# Designing a nanobody against a Vividuovirus DUF7352 domain-containing protein

Target, the DUF7352 domain-containing protein: MHRTARMNEPTLTIHRRTVGVTDWQSFTVPGYVKRLLSVALSRDPLLAEIGIDMWYEVYPEHEGASEVAVQVIGTGGRFPTARLGDPIGTVVTPAGMVWHVYAYSKFEAPQ

Starting nanobody, numbered sequentially along its chain: QVQLQESGGGLVQAGGSLRLSCAASGNTSDTYLVGWYRQAPGKEREFVAAITRDGRTAYADSVKGRFTISRDNAKNTVYLQMNSLKPEDTAVYYCASSIEPYWGQGTQVTVSS

Folding the sequences together gives this model.
């Protein structure tokens, strides 16, 4: 039987962040990032060569914050495996560049 | 959180040049993608140029060949060199980190005929 959410029950939502085409980067998300979902080129065609949208599931009102670490790797490129996350997706830019996105998240509880 | 401060705006004659700066402080980890946007009175904010931390760039068609975006990572600063300025470049110029969530206060650029 399906149960409707109560006022104090945590709810899951999907947020988006635009990241750059660069070999390593990170950003902070308020709340608990549950799962990294997918990537796509920025919907703005002027940014599609250097910007990648990333979607993730989050409990935004969960106390604490999550750090999301992202590596963007070209086909045939060498890259370190330390702090490498899971493969999230591959995008192909209008100019034909192929980028593979690896990422992971780490939650940091408040003190 | 990152704090962004634009500078270098001013009044310039058509055909002239200006260099804008976007200095980042605080949590500079959010400067992996930095963009310049502009807004003229009565118009929507529009994209001008963007740069990644490792130097990849993108430009709006209206500024290609005239504007150059660059960065100095040691100084946590992104620059917009604006050459061959036209009256239609008149706007408040904003820098933004990660395109959407973090904006500076803006710097006015006025190009007289």
């Amino acid at each position: 039987m399906h149960r409707t959410a109560r006022m104090n029950e945590p709810t899951l939502t999907i947020h988006r962040r635009t990241v750059g085409v660069t070999d390593w980067q990170s950003f902070t998300v308020p709340g608990y990032v549950k799962r990294l979902l997918s990537v796509a080129l920025s919907r703005d065609p002027l940014l599609a060569e250097i910007g990648i949208d990333m979607w993730y599931e989050v409990y935004p009102e969960h106390e604490g914050a999550s750090e999301v670490a992202v590596q963007v790797i070209g086909t045939g490129g060498r890259f370190p495996t330390a702090r490498l996350g899971d493969p999230i997706g591959t995008v192909v830019t209008p100019a034909g560049m192929v980028w593979h996105v690896y990422a992971y998240s780490k939650f940091e509880a408040p003190q | 959180q990152v704090q962004l401060q634009e500078s270098g705006g001013g009044l310039v004659q058509a055909g002239g040049s200006l260099r804008l700066s976007c200095a980042a402080s605080g949590n500079t980890s959010d400067t992996y993608l930095v963009g310049w946007y502009r807004q003229a009175p009565g118009k929507e904010r529009e994209f001008v140029a963007a740069i990644t931390r490792d130097g990849r760039t993108a430009y709006a068609d209206s500024v290609k060949g005239r504007f150059t975006i660059s960065r100095d990572n040691a100084k946590n600063t992104v620059y917009l060199q604006m050459n061959s300025l036209k009256p239609e470049d008149t706007a408040v110029y904003y820098c933004a980190s990660s395109i959407e969530p973090y904006w500076g206060q803006g710097t006015q650029v006025t190009v007289s005929s």

Every structure and outcome here comes from prediction, and none has been measured.

## CDR1 and CDR2

Binder Y32, in CDR1, rests against target W24 and Q25. What does swapping Y to E at position 32 do?

Prediction: The variant ranks worse than the starting design and has no reliable pose. A charged carboxylate is probably a poor substitute for an aromatic ring beside tryptophan.

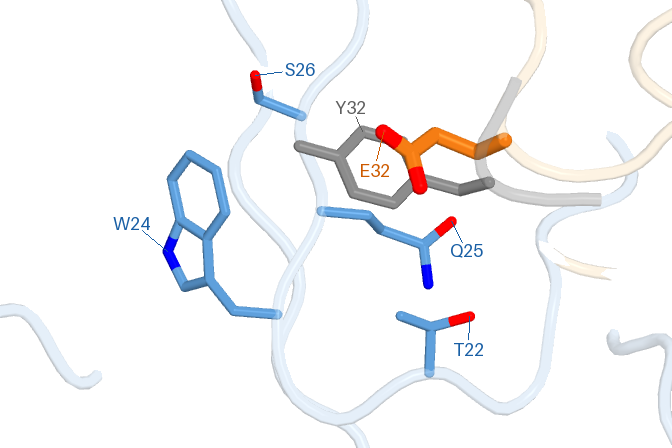
Y to E at position 32 near target W24 and Q25, with the old side chain gray, the new one orange and target residues blue. In every panel, a dashed line is a polar contact in that particular model; the text follows the consensus of the predictions, so the two can differ.

What about Y to I at position 32, beside the same target pair, with A to E at position 58, where alanine contacts target I50?

Prediction: A large loss, with no dependable placement. Isoleucine may lack the ring's broad surface, or glutamate may be unwelcome beside nonpolar target I50.

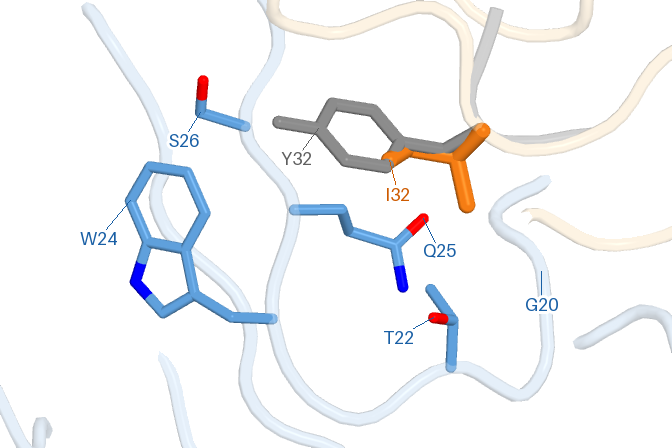
Y to I at position 32, overlaid on the earlier pose, near target W24 and Q25.

In CDR2, binder T52 lies against target I50, and binder Y59 grazes target L46. How does T to S at position 52 fare with Y to R at position 59?

Prediction: It ranks worse, and its pose is uncertain. Losing threonine's methyl group may loosen the packing, though the arginine could also be responsible.

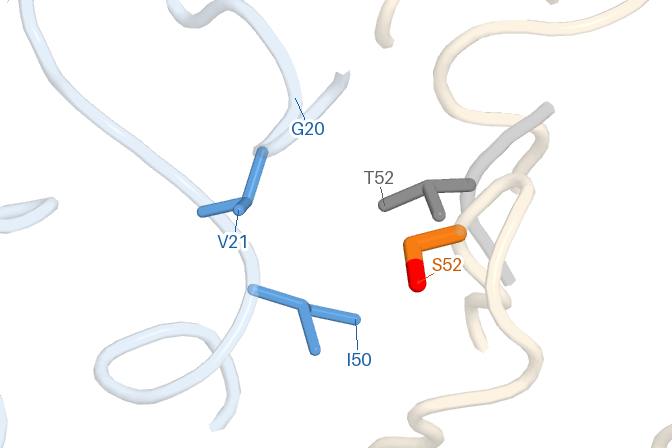
T to S at position 52, with target G20, V21 and I50.

Binder R53 has no consistent target contact, while binder D54 sits against target T22. What follows from R to W at position 53 and D to N at position 54?

Prediction: A large gain, and this variant becomes the parent sequence on which further swaps are made. Binder N54 keeps the packing and adds a hydrogen bond to target T22, which binder W53 only brushes. Neutral side chains may suit this uncharged loop residue better, but neither swap can be credited alone.

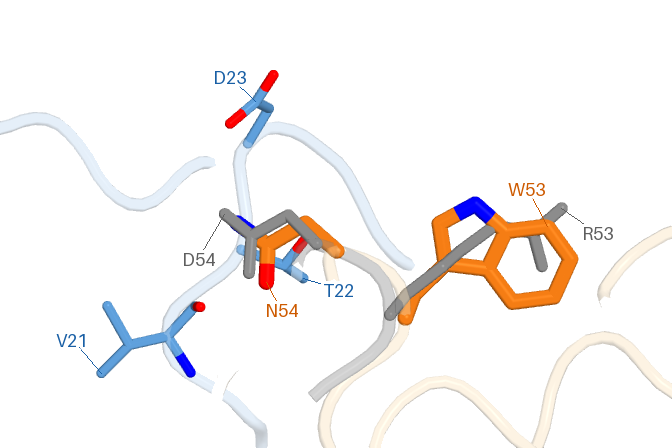
R to W at position 53 and D to N at position 54, around target T22.

## CDR3 and CDR2

Binder S98, in CDR3, contacts target T18. What happens with S to L at position 98?

Prediction: The swap is predicted to be neutral and is not kept. Leucine reaches target L47, and binder E100 gains a salt bridge to target R17. However, binder N27 and D30 lose hydrogen bonds to target T28, and binder L33 loses contact with target T18, so the changes may cancel.

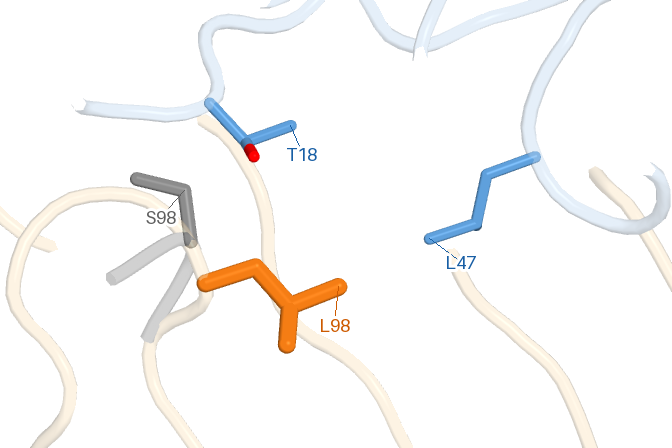
S to L at position 98, with target T18 and L47.

Binder T52 lies against target G20 and I50, and binder N54 hydrogen-bonds to target T22. How do T to I at position 52 and N to T at position 54 compare?

Prediction: The variant ranks far worse and cannot be placed with confidence. Isoleucine replaces a hydroxyl with extra bulk, and threonine has less reach than asparagine. Either could upset the fit.

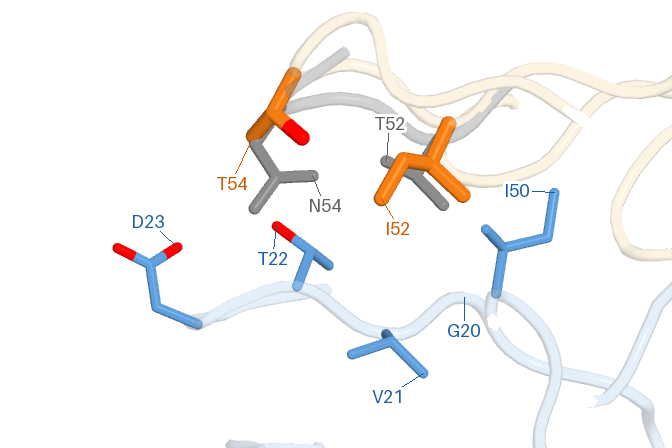
T to I at position 52 and N to T at position 54, near target G20, T22 and I50.

Binder Y59 only skims target L46, and binder P101 has no regular partner on the target. What comes of Y to N at position 59 with P to E at position 101?

Prediction: A gain, and both swaps enter the parent sequence. Binder N59 remains marginal, while binder E101 lies against target R17 and forms a salt bridge with it. Reaching that arginine plausibly helps, although removing proline or changing position 59 could also matter.

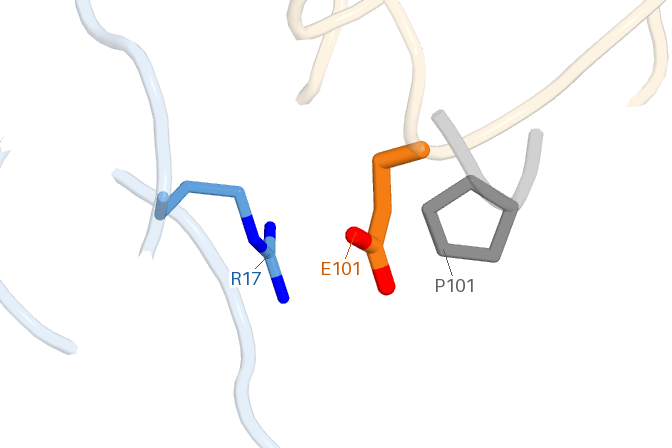
P to E at position 101, beside target R17.

## Around target V21 and I50

Binder R56 hydrogen-bonds to the backbone of target V21 and rests against target V21, I50 and W99. Binder I51 hardly meets target I50. What is the effect of I to R at position 51 with R to M at position 56?

Prediction: The pair is predicted to be deleterious. Binder R51 stays peripheral, and binder S29 gains a hydrogen bond to target T28. Methionine still contacts target V21 and I50 but loses target W99 and the backbone bond, suggesting that it mimics arginine's stem without replacing its polar tip.

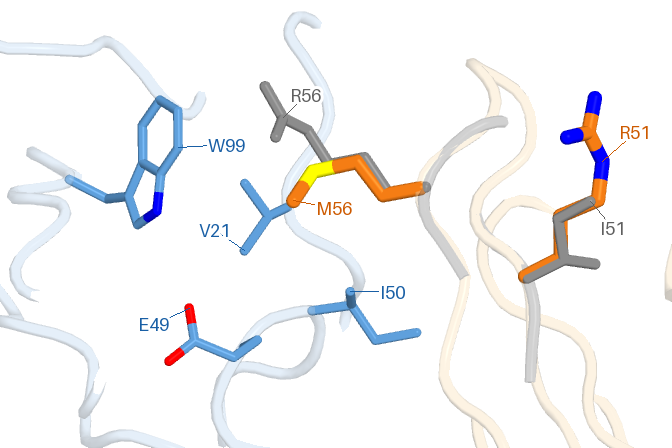
I to R at position 51 and R to M at position 56, with target V21, I50 and W99.

Starting from those same contacts, what do I to M at position 51 and R to A at position 56 do?

Prediction: The result is a large loss. Both new residues merely graze target I50. Alanine is too short to make arginine's contacts, which is the likelier cause, though it is not tested alone.

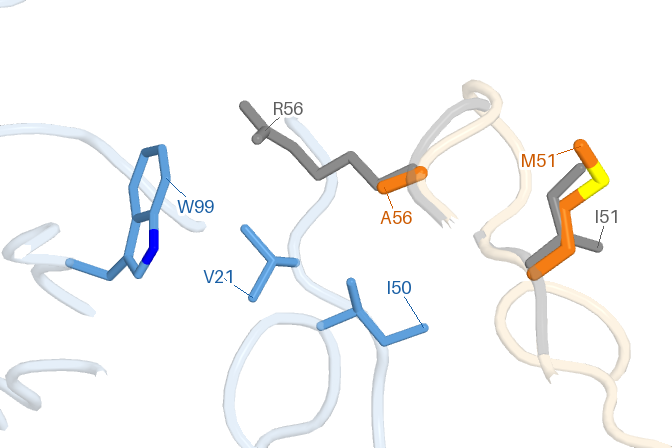
I to M at position 51 and R to A at position 56, with target V21, I50 and W99.

Binder N54 sits against target T22, while binder R56 spans target V21, I50 and W99. How about N to T at position 54 and R to V at position 56?

Prediction: This ranks far worse than the parent sequence. Valine retains only target I50, threonine just brushes target V21 and T22, and binder D30 loses contact with target F27. These short, branched side chains probably lack the necessary reach.

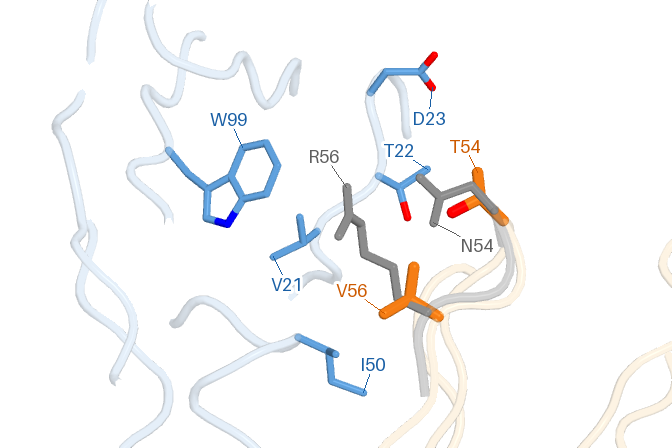
N to T at position 54 and R to V at position 56, near target V21, T22 and I50.

Binder D30 contacts target F27 and hydrogen-bonds to the backbone of target T28, while binder T52 meets target G20 and I50. What results from D to Y at position 30 with T to M at position 52?

Prediction: The loss is large, and no trustworthy pose emerges. Tyrosine may disrupt the backbone bond, or methionine may crowd a space that suits threonine.

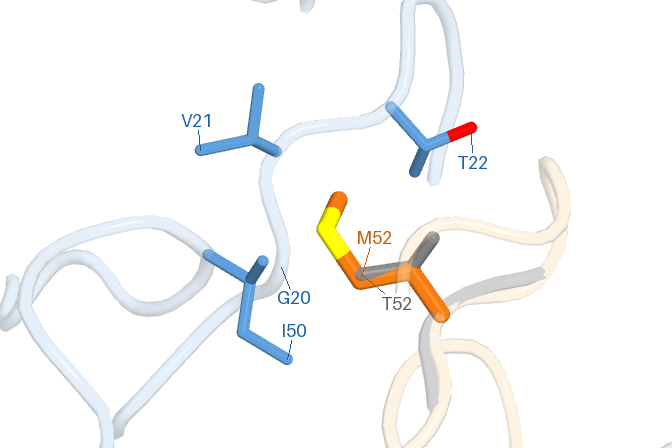
T to M at position 52, overlaid on the earlier pose, near target G20 and I50.

Binder R56 and A58 share target I50, with the arginine also reaching target V21 and W99. Where does R to K at position 56 plus A to D at position 58 rank?

Prediction: Far worse, with no reliable placement. Lysine keeps the charge but lacks arginine's flat hydrogen-bonding group, while aspartate puts a charge beside a hydrophobic residue. Either or both may be costly.

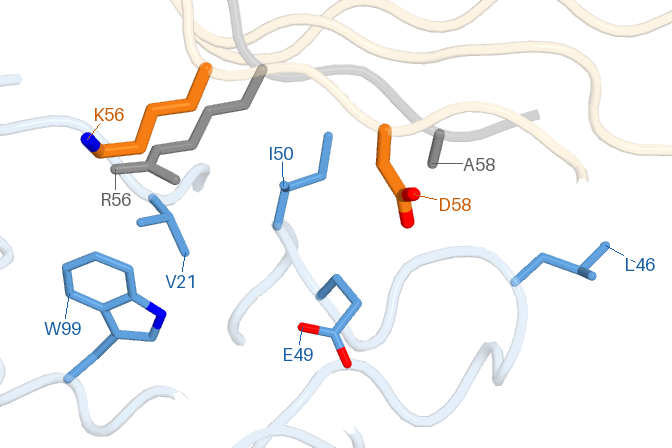
R to K at position 56 and A to D at position 58, near target V21, I50 and W99.

## Around target T18, L47 and R17

Binder S29 lightly touches target S26 and T28, as binder A50 does target L47 and I50. What happens with S to T at position 29 and A to W at position 50?

Prediction: The variant is predicted to be strongly deleterious, and its pose is unresolved. Tryptophan is the more drastic change and may simply not fit, since light contact need not mean spare room.

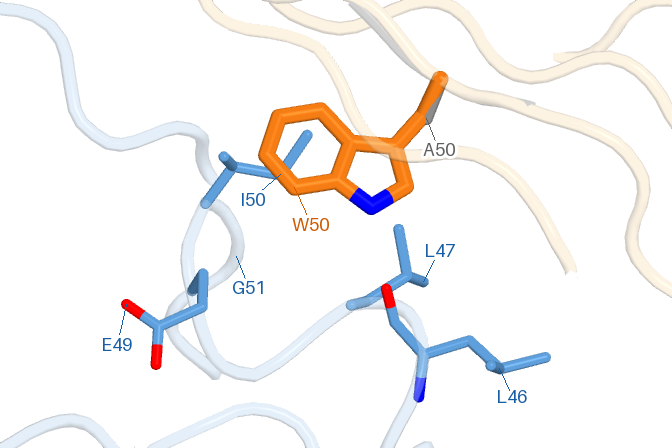
A to W at position 50, overlaid on the earlier pose, near target L47 and I50.

Binder L33 lies along target T18, V19 and G20. What does L to Q at position 33 do alongside A to L at position 50, where alanine skims target L47 and I50?

Prediction: It brings a large loss and leaves the pose uncertain. Glutamine's polar amide may pack poorly on the target strand, or leucine may crowd binder position 50.

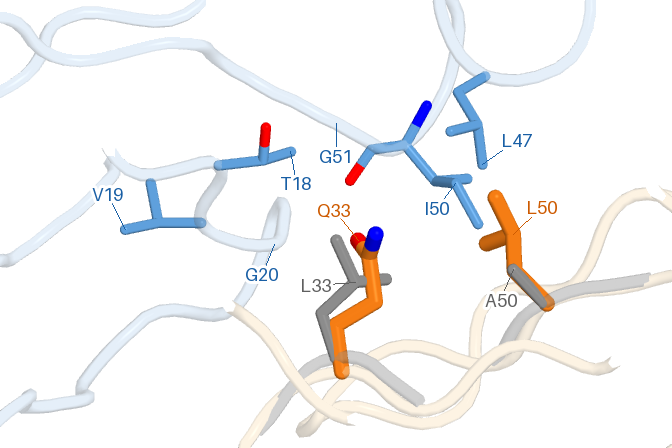
L to Q at position 33 and A to L at position 50, overlaid on the earlier pose, near target V19 and I50.

Binder I99 contacts both target T18 and L47. How does I to S at position 99 fare?

Prediction: It ranks worse. Serine stays against target T18 and hydrogen-bonds to its backbone, and binder Y32 gains contact with target T22, but position 99 no longer reaches target L47. The new bond apparently does not repay the lost hydrophobic bulk.

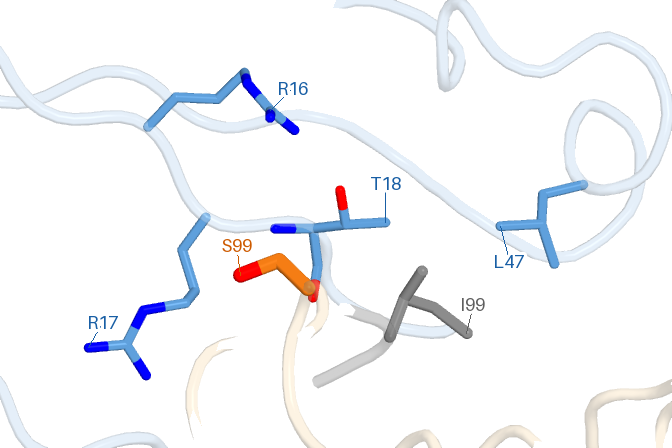
I to S at position 99, with target T18 and L47.

What about L to F at position 33 alone, where leucine covers target T18, V19 and G20?

Prediction: The swap is predicted to be beneficial and joins the parent sequence. Phenylalanine keeps those contacts and extends to target I50 and G51, although binder I99 loses contact with target L47. The larger ring probably fills the space between the target strand and the neighboring hydrophobic patch.

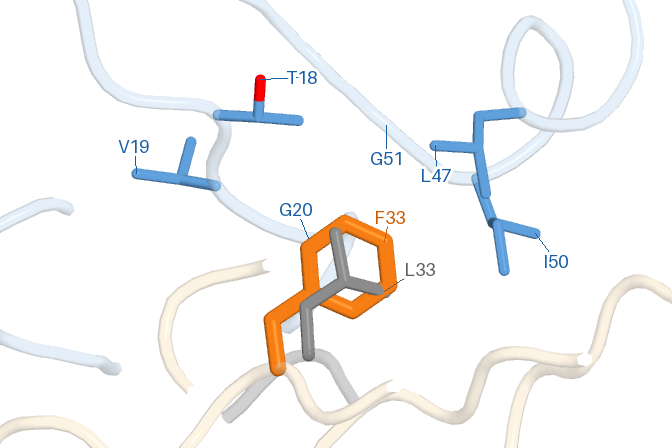
L to F at position 33, with target T18, V19, G20, I50 and G51.

Binder E101 lies against target R17 and forms a salt bridge with it. What does E to V at position 101 change?

Prediction: The ranking is about the same, and the parent sequence keeps glutamate. Valine maintains the packing without the salt bridge, suggesting that the charge pairing is dispensable.

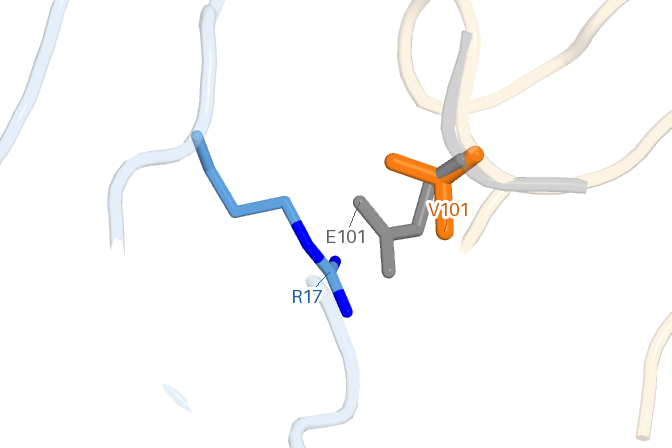
E to V at position 101, beside target R17.

## The whole interface

The best design ranks far better than the start. It carries L to F at position 33, R to W at position 53, D to N at position 54, Y to N at position 59 and P to E at position 101.

Final sequence: QVQLQESGGGLVQAGGSLRLSCAASGNTSDTYFVGWYRQAPGKEREFVAAITWNGRTANADSVKGRFTISRDNAKNTVYLQMNSLKPEDTAVYYCASSIEEYWGQGTQVTVSS

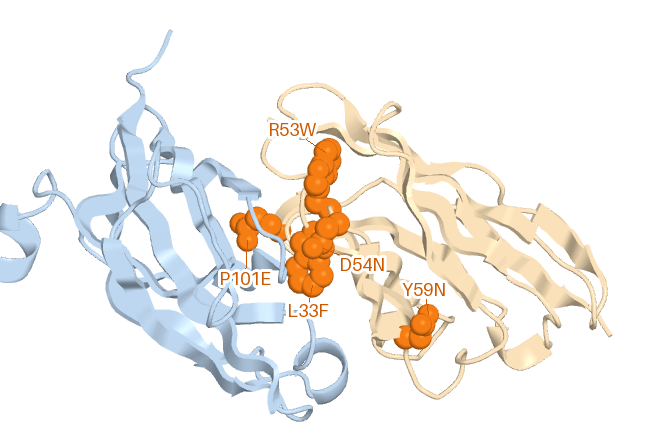
The final complex, with the target pale blue, the binder pale orange and side chains that differ from the start as orange spheres.

The predictions favor aromatic rings in CDR1: binder Y32 against target W24, Q25 and S26, and binder F33 spanning from the target's T18 strand to its I50. In CDR2 they favor binder W53 and N54 together at target T22, and arginine at binder position 56, which combines packing with a hydrogen bond to the target V21 backbone. Around target I50 they favor keeping the small binder residues A50, T52 and A58, although this evidence comes from paired swaps. In CDR3, binder position 99 does better with isoleucine than serine, while position 101 can meet target R17 with either glutamate or valine.

On the binder, the predictions argue against removing the ring at position 32, shortening position 56, adding bulk at 50 or 52, and placing an acid at 58.